An aspartate with histidines for neighbours is the most distinctive residue of this site, which lies on a polysaccharide deacetylase family protein from Actinomycetes. The binder is a nanobody (VHH). All structures and binding outcomes described here come from computation, and none has been measured in an experiment.

Target sequence: MVTGTLSSGSEPEPMGATDQQASDGGGTNEVIHQVDTDDRVIFVTIDDGHYPSPRALDLVREHQMPVSLFLNAEPVRLHASYFEEYVALGNRVHSHTMNHPDLRQLAPAGQEEEICGMVEMLQENFDPSAIGSLLRAPYGASDASTAEAAAACDITTVVHWSGTAEDGHVSLAHGDELLPGDIILTHFTDDLPANLEQIQRMADEAGLTIARLEDYL

Starting nanobody: ELQLVESGGGLVQAGGSLTVSCAASGSISKIYIMGWSRQAPGKERELVAEISIFGQINYADTVKGRFTISRDNAKNTLYLQMNSLKPEDTAMYYCAALTFDTGPSDEFDYWGQGTQVTVSG

Co-folded model of the target and the binder:
Amino acid sequence: MVTGTLSSGSEPEPMGATDQQASDGGGTNEVIHQVDTDDRVIFVTIDDGHYPSPRALDLVREHQMPVSLFLNAEPVRLHASYFEEYVALGNRVHSHTMNHPDLRQLAPAGQEEEICGMVEMLQENFDPSAIGSLLRAPYGASDASTAEAAAACDITTVVHWSGTAEDGHVSLAHGDELLPGDIILTHFTDDLPANLEQIQRMADEAGLTIARLEDYL
Amino acid sequence: ELQLVESGGGLVQAGGSLTVSCAASGSISKIYIMGWSRQAPGKERELVAEISIFGQINYADTVKGRFTISRDNAKNTLYLQMNSLKPEDTAMYYCAALTFDTGPSDEFDYWGQGTQVTVSG
């Protein structure tokens, strides 16, 4: 899989005679799987929203755990107040498309409707300061049309993952140990509390801090 | 931990109808897509129909208009109503599920044991 930009420096890279402007400044979004950083941090991202666990919210609060939420339309319609509790803790909400289709099977206009429609849903339900500009494509399935559609919806980054947490177990694309910059995907499912506890435990054991993804993008 | 158990297969005359069922148990909150695939002797397994937890449904072209997939969330049961059956629909029908939002939608990660459907005539 293609990883995102590798530079993590505090200064912008110099603009030169490279093809950077053709590949990046033209409104395309690169897909990242991890953050390129020297900081000893990882990131927790939670998709969909269809199982609003009170226990998961309690854990996020207890650990003061930064999380990034990628939501679909229906969960927001049904459970906006639940997600507002995460927002009140300083977390942000991002588009996971309206209806969770495989975007690659839609024409470009359909992709735009799904991505932008979800941004509009978030704007209708949450304070503007809580609404982020990230997208996670359903199933991790995106293509060049997705990058163009995302840019049209003012999405700045398409975010995938380098690890997952399911059934209380963390699986990593690169091996058995968390690495700085890892983006961990989990979901609003009945096992979310166990997943969050395992992520926190592994981060602690590795000497890594769970940080706010939006601060690094 | 997710288990899928099919039932309802059997022998049916061409032009007839049959419904197969799949009961899901265990970690059902993780299911994103459930579906039916089939495999005839000597052939590769092919997707027949799928339904996502968001209500999106897809059918293979060969069954569109004749087969209907549906889900009873209260019973955690998936159904495939097969009408206007043809001899070429003869196959082992497998219930399948995708439980992680981490890969292509056509790669189910849990499978049942299958139920045989045989269409004579």

Residues are numbered sequentially along each chain, without an antibody numbering scheme. The aspartate is target Asp48, and the histidines around it include His50, His100 and His187. In the starting design, CDR1 lies across target Asp48, Tyr51, Asp167 and Asp190. CDR2 meets His50, Asn72, Asn99 and His100, while CDR3 reaches Tyr139, Trp161 and His187. Each round mutates the running best, initially the starting design, and is compared with it.

## Round 1: Y32D/P104I

Y32D in CDR1 and P104I in CDR3 together lower predicted affinity, and neither is kept. Binder Tyr32 originally hydrogen-bonds to target Asp48 and packs against Asp48 and His100, whereas binder Pro104 only grazes target Tyr139. The variant cannot be placed reliably, so its contacts are unknown. A carboxylate beside Asp48 is plausibly unfavourable, but this round does not separate the two mutations.

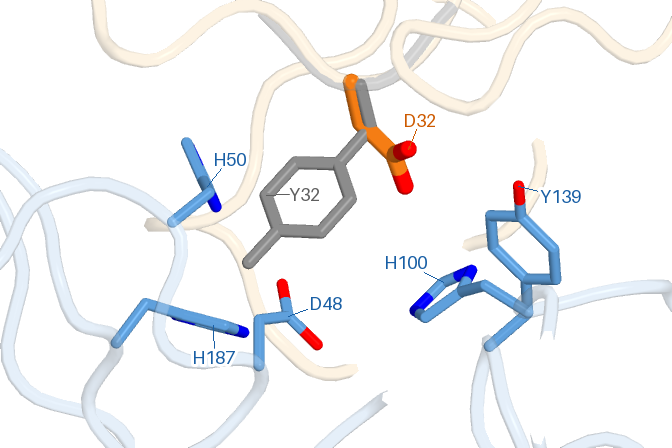
Y32D laid onto the earlier design's pose, with the old side chain in gray, the new one in orange and target Asp48, His50, His100, Tyr139 and His187 in blue. Here and below, any dashes link polar atoms that lie close in one sampled model; a bond that most other predictions lack is treated as absent in the text.

## Round 2: D101E

Predicted affinity is lower with D101E in CDR3, so the starting design stands. Binder Asp101 hydrogen-bonds to target His96 and His100 and rests against Tyr139 and His187, despite the like charges of Asp47 and Asp48 nearby. No dependable pose emerges for the glutamate variant. Since the charge is unchanged, the extra methylene may make the side chain too long for this polar site.

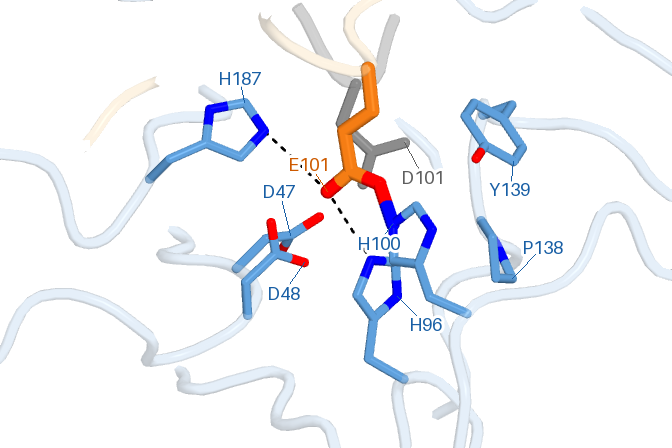
D101E among target Asp47, Asp48, His96, His100, Tyr139 and His187.

## Round 3: F100N

With F100N in CDR3, predicted affinity is much higher, and the variant becomes the running best. Binder Phe100 lies against target Glu166, while the asparagine only brushes Tyr139. Elsewhere, binder Ser105 gains packing against target Asp102. Removing a bulky nonpolar ring from an acidic surface may let the loop settle better, although the contacts alone do not explain so large a gain.

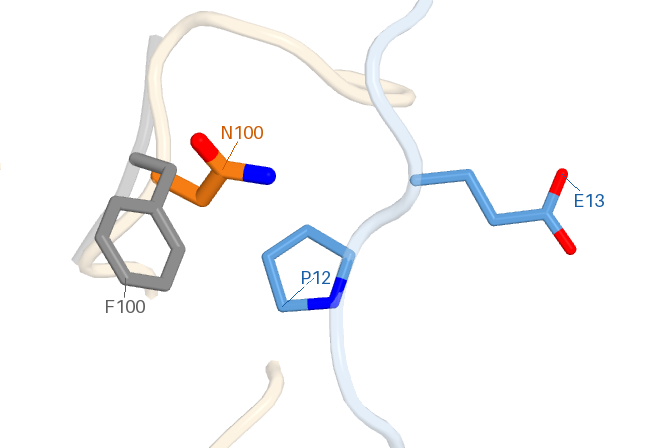
F100N, with the old binder laid onto the new pose and target Pro12 and Glu13 drawn.

## Round 4: Q56I

Q56I in CDR2 leaves predicted affinity essentially unchanged and is not adopted. Binder Gln56 has no persistent contact with the target, whereas the isoleucine packs against Asn99 and Pro101. The pose also shifts, and the added packing brings no net benefit in this design.

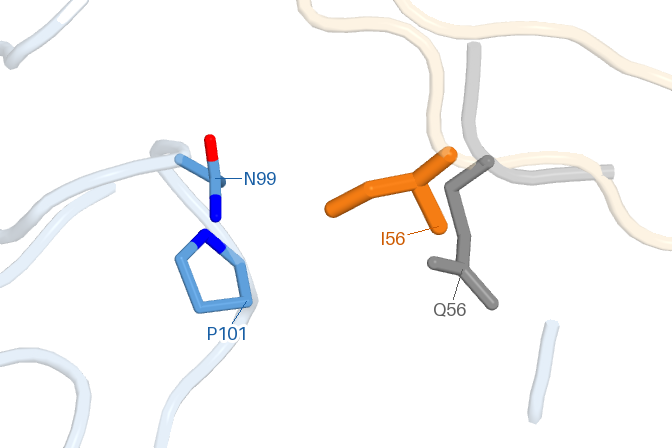
Q56I beside target Asn99 and Pro101.

## Round 5: F54Y/S105P

Pairing F54Y in CDR2 with S105P in CDR3 gives higher predicted affinity, and both mutations enter the running best. Binder Phe54 packs against target His50, Asn72, Glu74, Asn99 and His100. The tyrosine keeps all but His50, reaches Pro75 and adds a hydrogen bond to Asn72. Binder Pro105 gives up the serine's hydrogen bond to target Asp102 but still lies against Asp102 and Tyr139.

As the pose shifts, binder Ser29 and Tyr32 gain contacts with target His50, and binder Asp101 loses a backbone hydrogen bond with target Tyr139. The new hydroxyl may suit its polar surroundings, and proline may stiffen CDR3, but neither mutation can be credited alone.

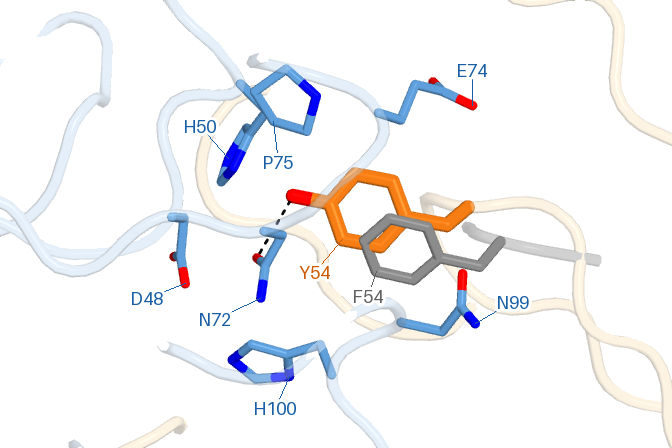
F54Y with target His50, Asn72, Glu74, Pro75, Asn99 and His100.

## Round 6: Y32D

Y32D on its own makes predicted affinity much lower, and the tyrosine stays. Binder Tyr32 hydrogen-bonds to target Asp48 and packs against Asp48, His50 and His100. The aspartate loses these contacts and, in a shifted pose, puts a negative charge close to Asp48. It does hydrogen-bond to target Tyr139, but this apparently cannot offset the repulsion and the missing ring.

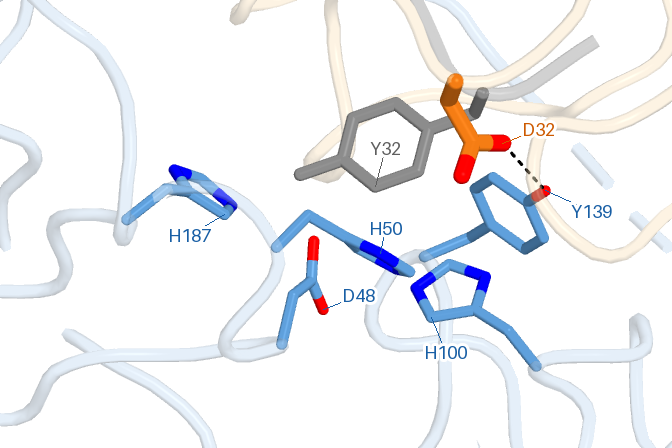
Y32D near target Asp48, His50, His100 and Tyr139.

## Round 7: G103E

Predicted affinity falls with G103E in CDR3, which is set aside. Glycine and glutamate alike make only glancing contact with target Tyr139, and binder Glu107 loses its packing against target Gly4. These changes explain little. The loop may need the backbone freedom of glycine, or another negative charge may be unwelcome at an acidic site.

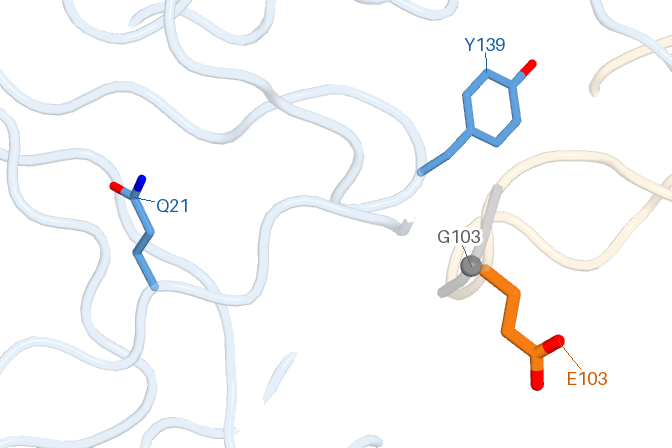
G103E with target Gln21 and Tyr139.

## Round 8: K30S/E107K

The combination of K30S in CDR1 and E107K in CDR3 has lower predicted affinity and is not carried forward. Binder Lys30 forms salt bridges with target Glu166, Asp167 and Asp191 and packs against Thr189. Serine, short and neutral, merely skims Asp48, His50 and Thr189. Binder Lys107 lacks the glutamate's contact with target Gly4. The pose moves, and binder Ser29 loses contacts with target His50, Tyr51 and Asp190. The missing salt bridges are a plausible cause, though E107K may contribute.

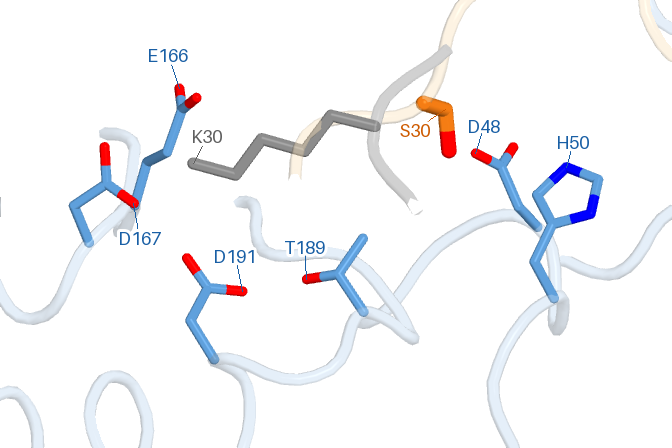
K30S with target Asp48, His50, Glu166, Asp167, Thr189 and Asp191.

## Round 9: Y32F/Y54V

Predicted affinity is much lower when Y32F in CDR1 accompanies Y54V in CDR2, so both tyrosines remain. Binder Phe32 packs against target Asp48, His100 and His187 but cannot hydrogen-bond to Asp48. Binder Val54 retains only target Asn99 from the broad patch that the tyrosine covers, losing the hydrogen bond to Asn72, and the pose shifts. Both positions give up interactions, and their shares of the loss are unresolved here.

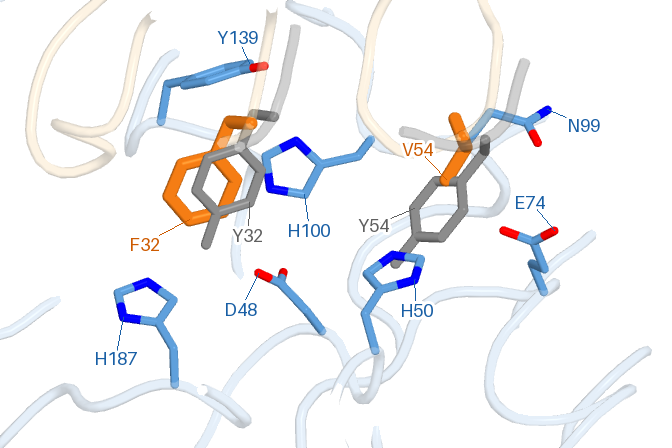
Y54V and Y32F among target Asp48, His50, Glu74, Asn99, His100 and His187.

## Round 10: Q56I

Q56I, now made in the design carrying F54Y/S105P, raises predicted affinity and joins the running best. Here binder Gln56 already touches target Asn99, and isoleucine extends the packing to Pro101, whose nonpolar ring suits a branched hydrocarbon. The same isoleucine contacts bring no gain in round 4. The pose adopted in round 5 may make them more useful, which suggests that a mutation's value depends on its neighbours.

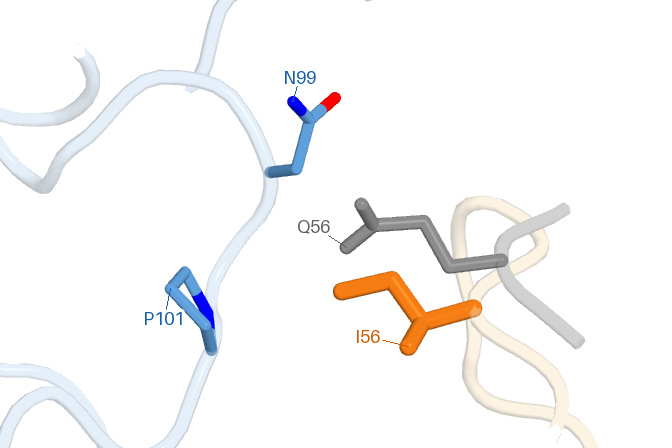
Q56I next to target Asn99 and Pro101.

## Round 11: K30Y

A large drop in predicted affinity follows K30Y in CDR1, and the lysine is retained. The salt bridges to target Glu166, Asp167 and Asp191 give way to packing against His50. Binder Ser29 also loses hydrogen bonds to target His50 and the Asp190 backbone, and binder Tyr32 no longer packs against target Asp48. A new salt bridge between binder Asp106 and target Arg104 does not compensate. A neutral, bulky ring appears both to leave the acidic patch unpaired and to disturb the rest of CDR1.

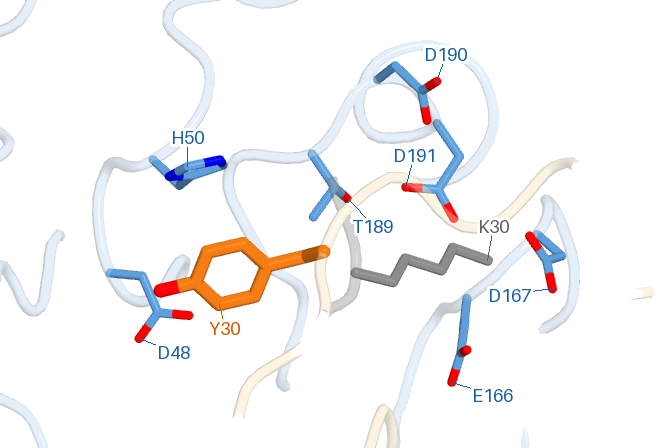
K30Y with target His50, Glu166, Asp167, Asp190 and Asp191.

## Round 12: D106H

For D106H in CDR3, predicted affinity is lower, and the running best is unchanged. Binder Asp106 has no stable partner on the target, and the histidine only just reaches Val2. However, the backbone hydrogen bond between binder Gly103 and target Tyr139 disappears. The cost may therefore be indirect, arising from the shape of the loop.

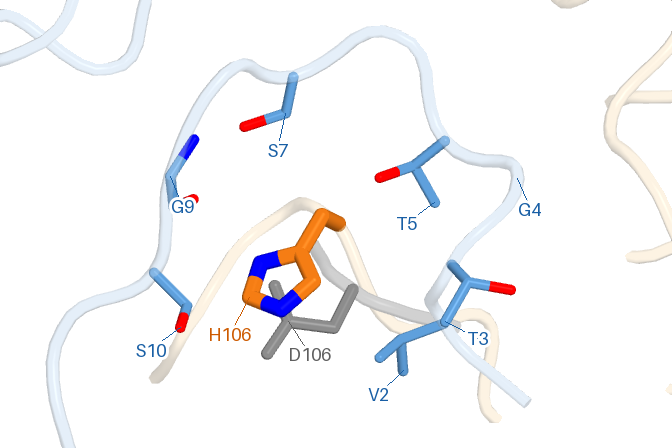
D106H beside the target's N-terminal segment, including Val2, Thr3, Gly4 and Thr5.

## Round 13: Y54W

Y54W in CDR2 sharply lowers predicted affinity and is discarded. Like the tyrosine, tryptophan hydrogen-bonds to target Asn72 and packs against Asn72, Asn99 and His100, but it loses Glu74 and Pro75. Binder Tyr32 also loses its packing against target His100, and binder Asp101 and Gly103 lose hydrogen bonds to the backbone of target Tyr139. The larger ring seems to fit at the expense of the other loops, so a hydrogen bond to Asn72 is not sufficient.

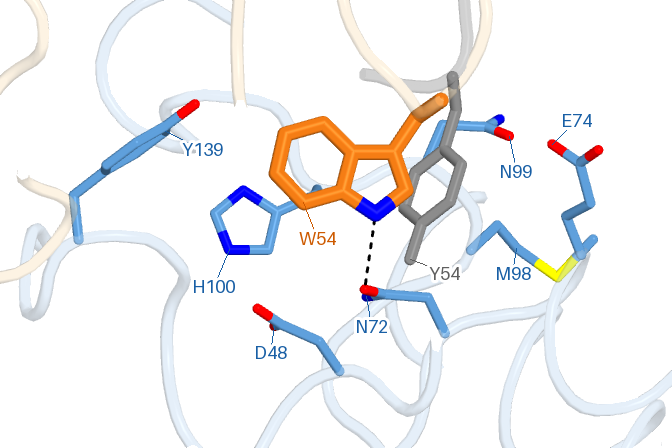
Y54W with target Asn72, Glu74, Asn99, His100 and Tyr139.

## Round 14: K30S/T102D

With K30S in CDR1 and T102D in CDR3, predicted affinity is much lower, and neither mutation is adopted. Binder Ser30 lacks the lysine's salt bridges and scarcely reaches target His50. Binder Thr102 rests against target Trp161. Its aspartate replacement keeps that contact and adds target Thr164, but lies close to the like charge of Glu166. The pose shifts, and binder Ser29 loses contacts with target His50, Tyr51 and Asp190. Both mutations make the binder more negative near Glu166, which probably worsens the charge match.

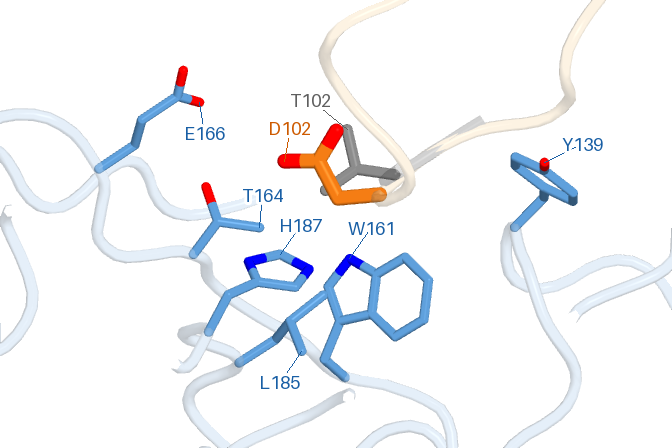
T102D among target Tyr139, Trp161, Thr164, Glu166 and Leu185.

## Round 15: Y32N/N100M

Y32N in CDR1 combined with N100M in CDR3 yields far lower predicted affinity, leaving the running best in place. Before mutation, binder Tyr32 engages target Asp48, His50 and His100, while binder Asn100 is only lightly in touch with target Tyr139. The variant's pose is too uncertain to interpret. Loss of the aromatic ring and the return of a nonpolar residue at position 100 are both possible causes.

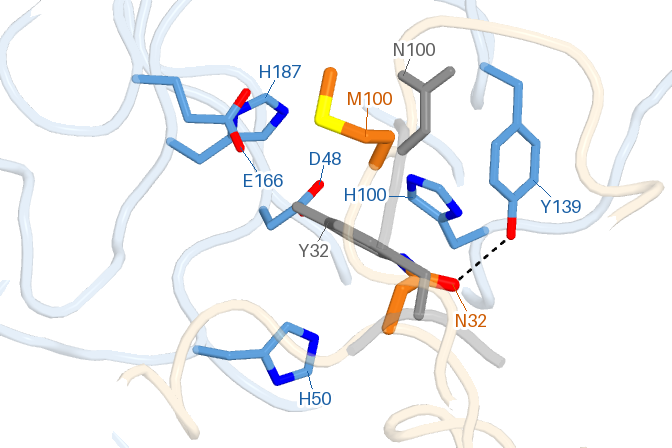
Y32N and N100M with target Asp48, His50, His100, Tyr139 and Glu166.

## Round 16: Y32F

Predicted affinity is lower for Y32F alone, which is not kept. The phenylalanine preserves the packing against target Asp48, His50 and His100 and loses only the hydrogen bond to Asp48. This points to a contribution from the tyrosine hydroxyl itself. The larger penalty for aspartate in round 6 suggests that the ring, the absence of negative charge, or both also matter.

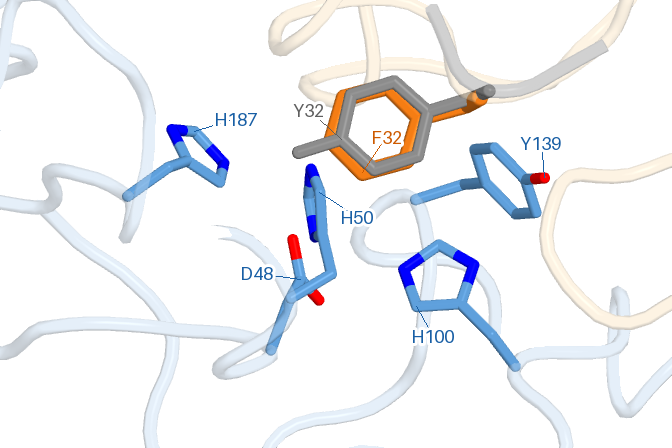
Y32F beside target Asp48, His50 and His100.

## Round 17: K30S

As a single mutation, K30S reduces predicted affinity, so the lysine stays. The salt bridges to target Glu166, Asp167 and Asp191 vanish, leaving faint contacts with His50 and Thr189. Binder Ser29 again loses interactions with target His50, Tyr51 and Asp190. K30S is thus enough to cause a loss without E107K. Taken with K30Y, this suggests that a long, positive side chain both pairs with the acidic patch and helps position its neighbour.

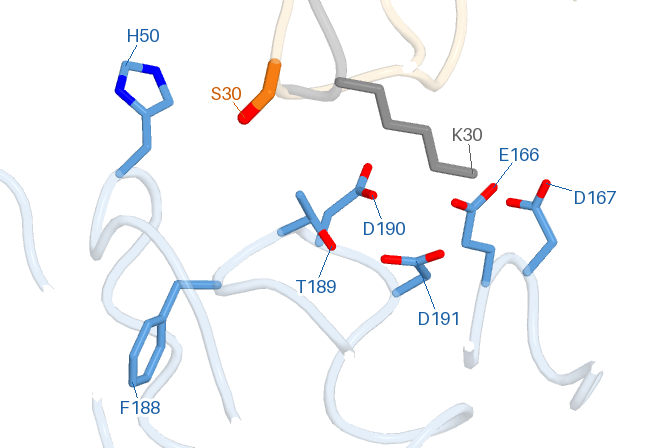
K30S near target His50, Glu166, Asp167, Thr189, Asp190 and Asp191.

## Round 18: T102D

T102D by itself leaves predicted affinity much lower and is not adopted. The aspartate keeps the threonine's packing against target Trp161 and adds Thr164, but again approaches the negative Glu166. Binder Asp101 loses its packing against target Tyr139, and binder Gly103 loses its backbone hydrogen bond to that residue. Repulsion probably unsettles this stretch of CDR3, and T102D could account for much of the loss in round 14.

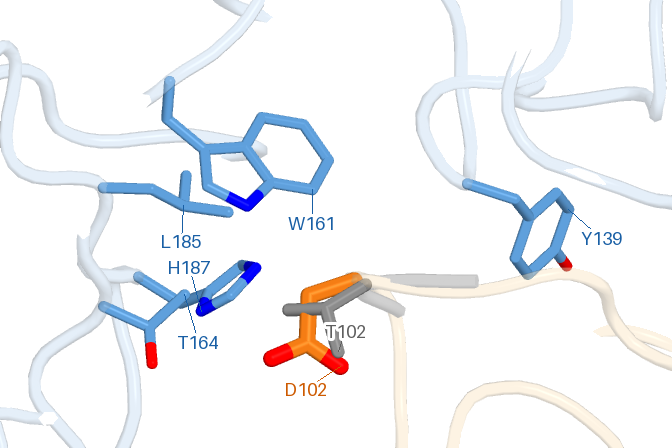
T102D with target Tyr139, Trp161, Thr164, Leu185 and His187.

## The final design and what the target favours

The best design overall is that of round 10, carrying F54Y/Q56I/F100N/S105P. Its predicted affinity is much higher than that of the starting nanobody, and its interface is modelled with confidence.

Final nanobody: ELQLVESGGGLVQAGGSLTVSCAASGSISKIYIMGWSRQAPGKERELVAEISIYGIINYADTVKGRFTISRDNAKNTLYLQMNSLKPEDTAMYYCAALTNDTGPPDEFDYWGQGTQVTVSG

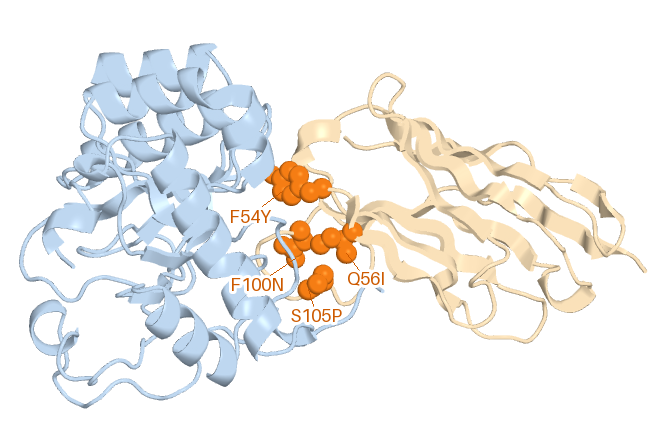
The whole final complex, with the target in pale blue, the binder in pale orange and the side chains that differ from the start as orange spheres.

In CDR1, the predictions favour a lysine at position 30, facing target Glu166, Asp167 and Asp191, and a tyrosine at 32, whose hydroxyl bonds to target Asp48 while its ring meets His50 and His100. Binder Ser29 adds hydrogen bonds to target His50 and Asp190, although no substitution tests it. In CDR2, tyrosine is the preferred residue at 54, spanning target Asn72, Glu74, Pro75, Asn99 and His100. Isoleucine at 56, against target Asn99 and Pro101, helps once F54Y/S105P is present.

In CDR3, the predictions favour asparagine over phenylalanine at 100 and the short carboxylate of aspartate at 101, among the target histidines. They also favour a neutral threonine at 102, against target Trp161, and glycine at 103, along the backbone of target Tyr139. Proline at 105 is supported only jointly with F54Y, and aspartate at 106 is preferred to histidine despite having no lasting target contact.

The changes to avoid are new negative charges at binder positions 32, 102 and 103, removal of the Lys30 charge or the Tyr32 hydroxyl, and larger side chains at 54 and 101.